The target is a death-on-curing family toxin of a type II toxin-antitoxin system from Halobacteria: MESVLQYVSEGFFGEVPETVHEKAVHLMRLLVADHPFVDGNKRTALRTVVVFYMLNGYLFDYGDEIRALLHRFATDEAAVDIQTAVIYFRACARRN

The starting nanobody, numbered sequentially along its chain: EVQLVESGGGLVQAGGSLRLSCVASGITIDDDLMAWYRQPPGNERDWVATIVFGYTAEADSVKGRFTVSRDNAKNTLYLQMNSLEPEDTATYYCWDDDADIWGQGTLVTVSS

Predicted starting complex, target first:
């Protein structure tokens, strides 16, 4: 848990990610899409994203759409529009 | 059936302390994302505190005074409220993300 959170915070894919919201979407993608055989991956991914936002000073106040997004990452990752997901995350994240 | 039941509310003088409990049944809450919210009379429901795994966060208005915690052996979420102020008067609700359920609430009244 902490190791994955620190890795994402420092930069995903080698270069510095653009925003905290882009990092959070990539974190969710990593945890859901890369572990298709573990029950509860979607719940673990959501919990991890909430913790990631907490560590960055945000409350992640998501709505019902988050569960559809998690499902798409788990079943059809290539069809997920990452920019749309980032826009949704930004809209749900509130400075605490 | 899945239920959350809050308890521990009551009338307390300003400066006092209360500990709220939220006992879960029908689910195991071990690592769940759970939160406390409160609804002051005539106002919207406000976020108070969140716990997920071992991480916690509290709203700025209660930071340093309220502490959220969880006892997995008792399947219970707690809110320790210290240095209570009249502005803390509200019905306090427990929420669990996995089950997407709310408790029925427990009333806290802080008198000056």
């Amino acid at each position: 848990m902490e190791s994955v959170l620190q890795y994402v915070s420092e930069g995903f894919f080698g270069e510095v990610p653009e925003t905290v919201h882009e990092k959070a979407v990539h974190l969710m993608r990593l945890l859901v899409a890369d572990h298709p055989f573990v029950d509860g991956n979607k719940r673990t991914a959501l919990r991890t994203v909430v913790v990631f936002y907490m560590l960055n000073g945000y409350l992640f106040d998501y709505g019902d759409e988050i569960r559809a997004l998690l499902h798409r990452f788990a079943t059809d990752e290539a069809a997920v529009d990452i920019q749309t997901a980032v826009i949704y995350f930004r809209a749900c994240a509130r400075r605490n | 059936e899945v239920q959350l039941v809050e308890s521990g509310g009551g009338l307390v003088q300003a400066g006092g302390s209360l500990r709220l409990s939220c006992v879960a049944s029908g689910i195991t809450i071990d690592d769940d994302l759970m939160a406390w919210y409160r609804q002051p009379p005539g106002n919207e429901r406000d976020w108070v505190a969140t716990i997920v795994f071992g991480y916690t966060a509290e709203a700025d208005s209660v930071k340093g005074r309220f502490t959220v915690s969880r006892d997995n052996a008792k399947n219970t979420l707690y809110l320790q409220m210290n240095s209570l102020e009249p502005e803390d008067t509200a019905t306090y609700y427990c929420w669990d993300d996995d089950a997407d359920i709310w408790g029925q609430g427990t009333l806290v009244t802080v008198s000056s």

Nothing here was measured at the bench: every structure and every effect on binding is a computed prediction.

What happens with Asp97Ser, where the binder's CDR3 aspartate hydrogen-bonds to the target's Tyr62 and forms a salt bridge with its Arg67? Predicted affinity is about the same, and the starting design remains the incumbent. Serine hydrogen-bonds to both residues, while the binder's Leu33 gains contact with the toxin's Arg47 and Tyr62, and its Trp95 with Tyr62. These gains may offset the lost charge pair.

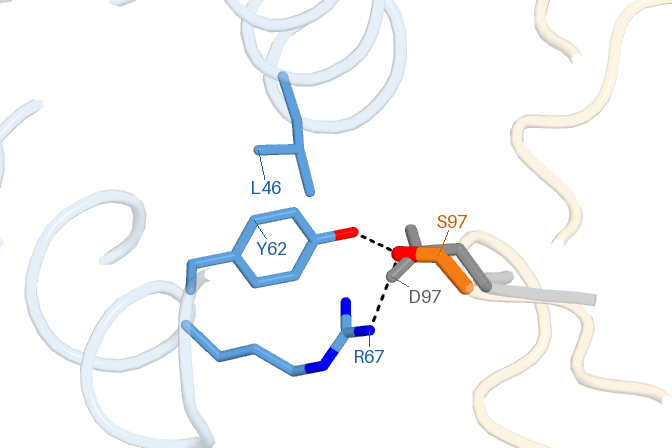
Asp97Ser near Leu46, Tyr62 and Arg67, with the old side chain gray, the new one orange and target residues blue. Dashes in these pictures mark polar contacts in a single prediction; only those that persist from model to model count as bonds in the text.

How does CDR1 respond to Asp31Ala/Leu33Ser, given that Asp31 makes a backbone hydrogen bond to the target's Arg47 and Leu33 rests against its Val50? The variant is less likely to bind, by the model, and both swaps are dropped. It cannot be placed reliably on the toxin. Losing leucine's hydrophobic contact is a plausible cause, but the two effects cannot be separated.

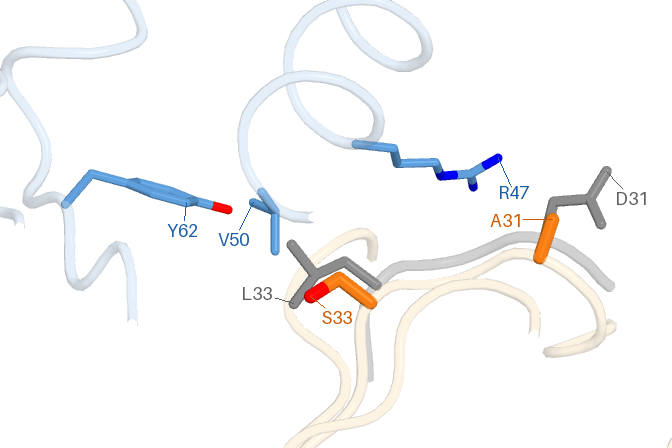
Asp31Ala/Leu33Ser beside the target's Arg47, Val50 and Tyr62.

What about Glu58Met, at a CDR2 position that only grazes the target's Asn96? Predicted affinity hardly moves, so the incumbent stays. Methionine brushes Asn96 just as lightly, suggesting that this side chain contributes little.

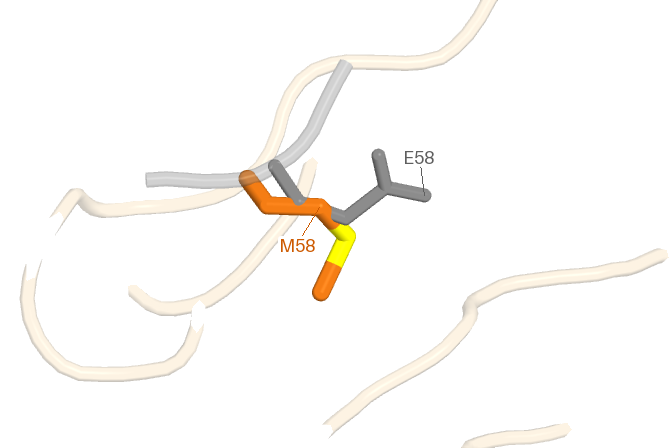
Glu58Met, with no target residue near enough to draw.

What follows from Val52Leu/Phe53Leu in CDR2, where valine nestles against the target's helical Arg47, Val51 and Met54, and phenylalanine lies against its Met1 and Arg47? Predicted affinity is lower, and the pair is set aside. No dependable binding arrangement emerges. Both positions remain hydrophobic, so shape probably matters, though either swap could be responsible.

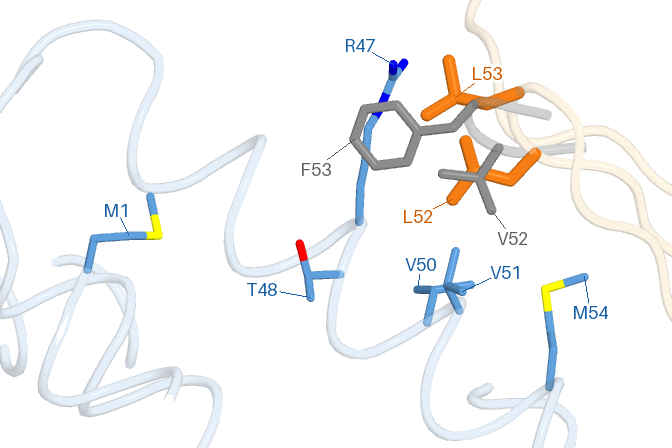
Val52Leu/Phe53Leu among the target's Met1, Arg47, Thr48, Val50, Val51 and Met54.

And Phe53Tyr, which adds a hydroxyl to the ring lying against the toxin's Met1 and Arg47? By the model, this design is more likely to bind, and it becomes the incumbent. Tyrosine keeps both contacts, and the binder's Trp95 now meets the target's Tyr62. A ring with a polar tip may suit an arginine neighbor, but no new hydrogen bond appears to explain the gain.

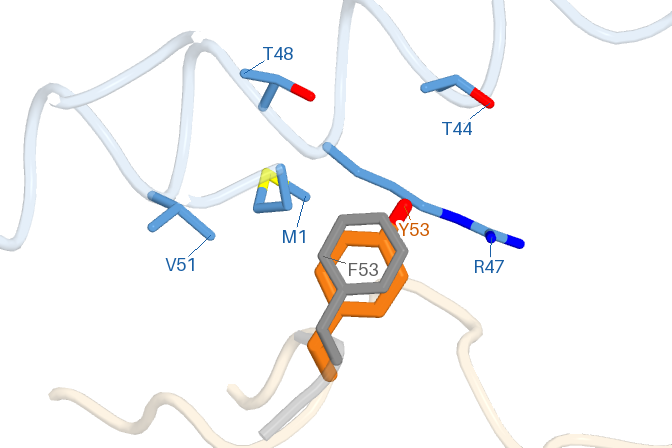
Phe53Tyr with the target's Met1, Thr44, Arg47, Thr48 and Val51.

What does Asp97Phe do, putting a ring in place of the aspartate's polar links to the target's Tyr62 and Arg67? Predicted affinity is far lower, and the Tyr53 design stands. The model finds no convincing complex. Since serine is tolerated here, bulk or the loss of side-chain hydrogen bonding is a likelier cause than the missing charge.

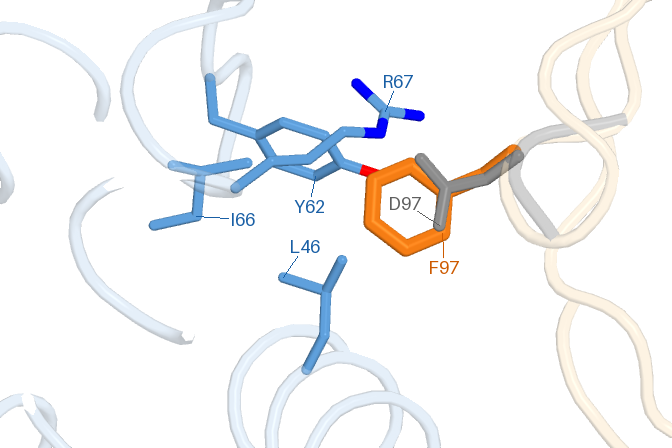
Asp97Phe laid onto the earlier design's pose, near the target's Leu46, Tyr62, Ile66 and Arg67.

How much does one extra carbon matter in Val52Ile, where valine touches the toxin's Arg47, Val51 and Met54? The variant is much less likely to bind, by the model, so valine stays. Its position on the target becomes uncertain. Isoleucine keeps valine's branching and hydrophobicity, which suggests there is little spare room against this helix.

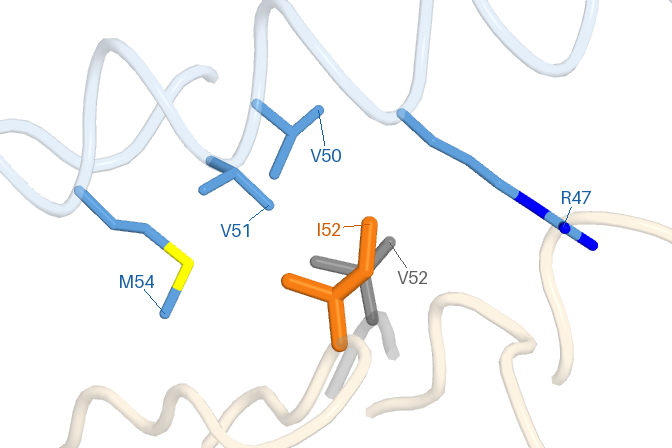
Val52Ile facing the target's Arg47, Val50, Val51 and Met54.

What comes of Asp98Trp, at a CDR3 aspartate that leans on the target's Arg43 and forms salt bridges with both Arg43 and Arg47? Predicted affinity falls, and the swap is discarded. Tryptophan still lies against Arg43, but both salt bridges are gone. Packing alone apparently cannot replace a negative charge beside two arginines.

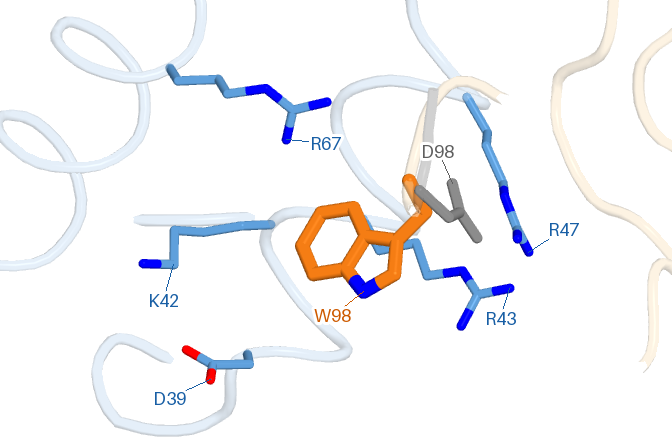
Asp98Trp near the target's Asp39, Lys42, Arg43, Arg47 and Arg67.

How does Tyr53Ile fare, exchanging the ring that contacts the toxin's Met1 and Arg47 for a branched aliphatic group? The model rates it less likely to bind, and tyrosine is retained. Isoleucine makes no consistent contact with the target. It probably lacks the reach and flat face that let either aromatic residue lie along the arginine.

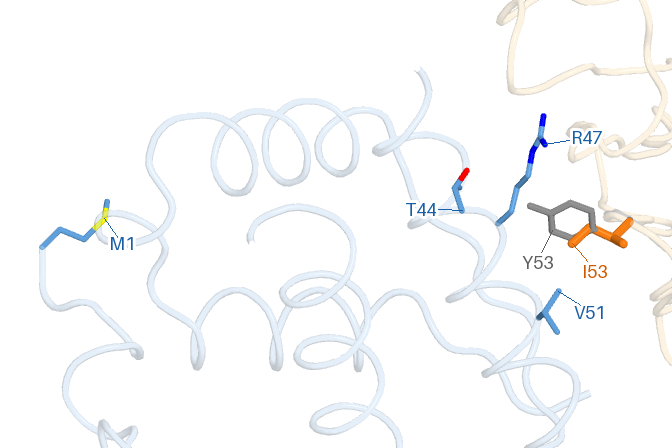
Tyr53Ile beside the target's Met1, Thr44, Arg47 and Val51.

What if both positions turn polar with Val52Ser/Tyr53Glu, replacing the valine against the target's Arg47, Val51 and Met54 and the ring against its Met1 and Arg47? Predicted affinity drops sharply, leaving the incumbent in place. No trustworthy docking results. Glutamate could in principle pair with Arg47, but the combined loss of packing seems to outweigh any such attraction.

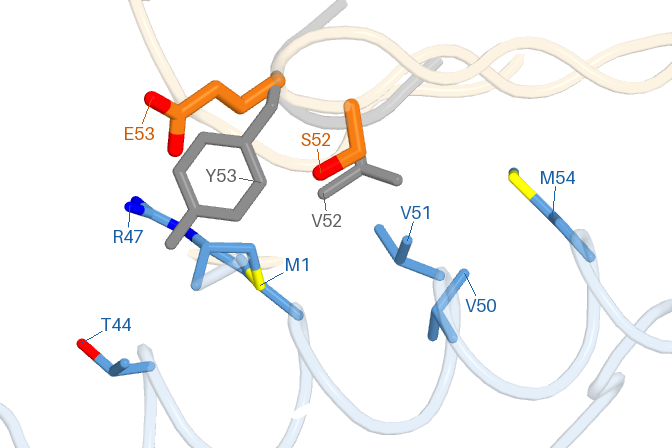
Val52Ser/Tyr53Glu laid onto the earlier design's pose, with the target's Met1, Thr44, Arg47, Val50, Val51 and Met54.

What is the effect of Asp97Gly/Asp100Gly, removing two CDR3 side chains that form salt bridges with the target's Arg67, the first also hydrogen-bonding to its Tyr62? This design is far more likely to bind, by the model, and takes over as the incumbent, with Tyr53 carried along. Gly97 keeps a backbone hydrogen bond to Arg67, while Gly100 scarcely reaches it. Glycine's small size and flexibility may let the loop settle more comfortably, though this step cannot divide the credit.

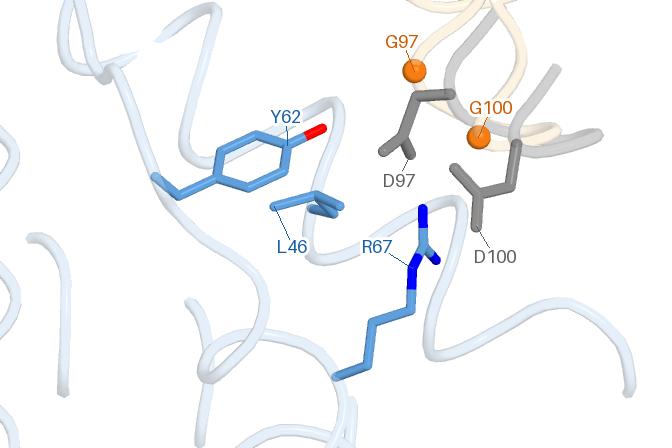
Asp97Gly/Asp100Gly near the target's Leu46, Tyr62 and Arg67.

What, then, of Asp98Ser, at the neighboring aspartate that still pairs with the toxin's Arg43 and Arg47? Predicted affinity is much lower, so Asp98 remains. Serine touches Arg43 and makes a backbone hydrogen bond to Arg67, but forms no salt bridge. With both a large and a small neutral replacement losing ground, charge looks like the requirement here.

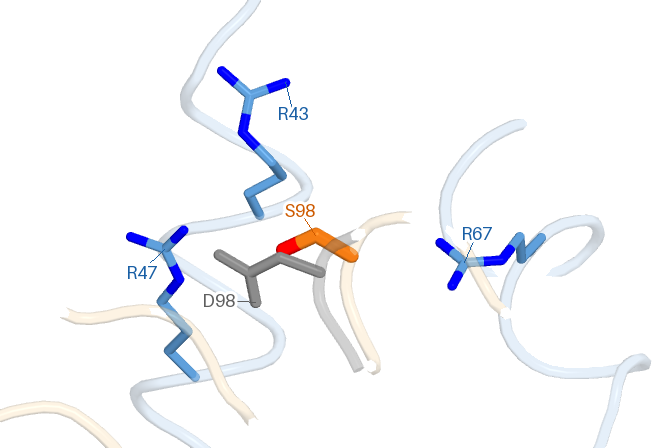
Asp98Ser with the target's Arg43, Arg47 and Arg67.

What does Ala57Leu bring to CDR2, where the small alanine sits against the target's Met54? The variant is less likely to bind, by the model, and is not kept. Leucine retains Met54 and also reaches the toxin's Leu59 and Asn96. Those extra contacts do not explain the decline, although the larger group may strain the surrounding fit.

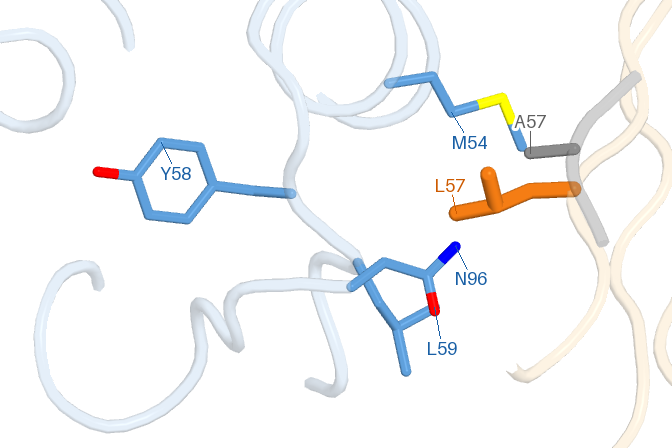
Ala57Leu beside the target's Met54, Tyr58, Leu59 and Asn96.

What happens when Gly97Asp restores the original side chain, with Gly100 still present, at a position whose backbone hydrogen-bonds to the target's Arg67? Predicted affinity plunges, and the double-glycine design remains the incumbent. Aspartate regains its salt bridge with Arg67 and its hydrogen bond to the target's Tyr62, against which it also presses, but the binder's Leu33 and Trp95 both lose Tyr62. Gly97 therefore matters in its own right, probably by leaving room for those neighbors to pack.

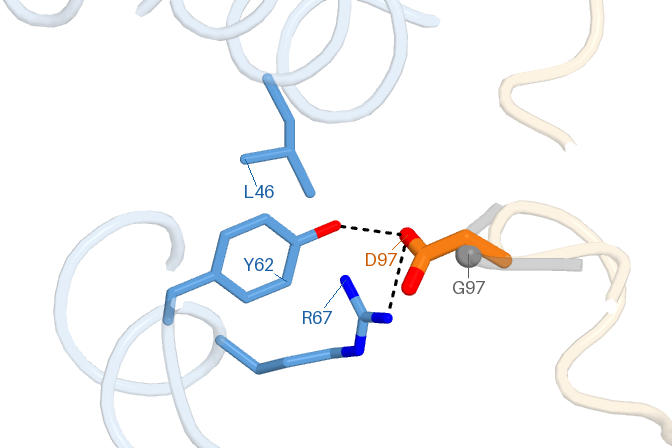
Gly97Asp near the target's Leu46, Tyr62 and Arg67.

Where does Leu33Ile lead, moving the branch point of a CDR1 side chain that touches the toxin's Val50 and Tyr62? Predicted affinity is higher, making this the new incumbent. Isoleucine keeps Val50 and trades Tyr62 for the target's Leu46 and Arg47. Branching nearer the backbone seems to seat it better along the helix.

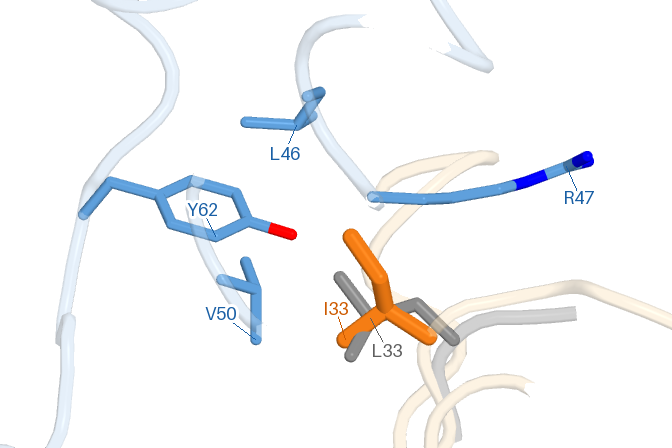
Leu33Ile among the target's Leu46, Arg47, Val50 and Tyr62.

And Thr50Ser, which trims a methyl group from the CDR2 residue resting on the target's Met54? By the model, the variant is about as likely to bind, so threonine stays. Serine only skims the toxin's Met54 and Leu59, suggesting that threonine's closer contact adds little.

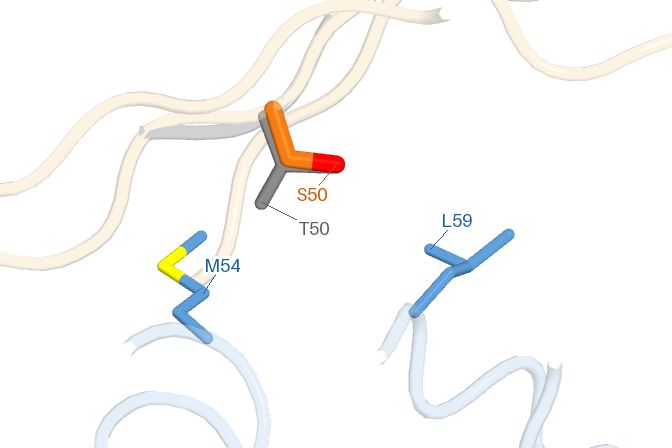
Thr50Ser beside the target's Met54 and Leu59.

The best design overall carries Leu33Ile/Phe53Tyr/Asp97Gly/Asp100Gly, with a confidently modelled interface and far higher predicted affinity than the start: EVQLVESGGGLVQAGGSLRLSCVASGITIDDDIMAWYRQPPGNERDWVATIVYGYTAEADSVKGRFTVSRDNAKNTLYLQMNSLEPEDTATYYCWDGDAGIWGQGTLVTVSS

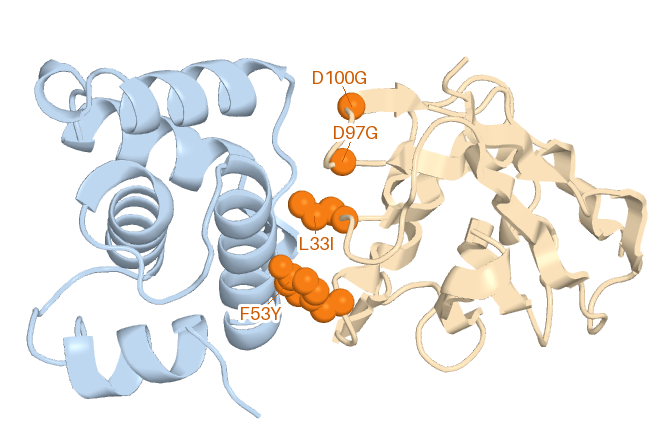
The whole final complex, with the target pale blue, the binder pale orange and side chains that differ from the start as orange spheres.

So what does this toxin want from a binder? At its Arg43 and Arg47, the predictions favor negative charge, supplied by the binder's Asp98 and the untested Asp32. Along the helix from Leu46 to Leu55, they favor closely fitted packing: isoleucine at binder position 33, valine at 52, an aromatic ring at 53, preferably tyrosine, and a small alanine at 57. The binder's Tyr55 and Trp47, never varied, extend the contact over the target's Val51, Leu55, Leu59 and Asn96, while binder positions 50 and 58 tolerate the swaps tried.

At the target's Tyr62 and Arg67, the predictions favor glycine at binder position 97, hydrogen-bonding to both through its backbone while Trp95 rests against Tyr62. Gly100 accompanies it, though its own contribution is unresolved. The changes to avoid are a neutral residue at 98, loss of the ring at 53, added bulk at 52, 57 or 97, and a salt bridge to Arg67 that costs the packing around Tyr62.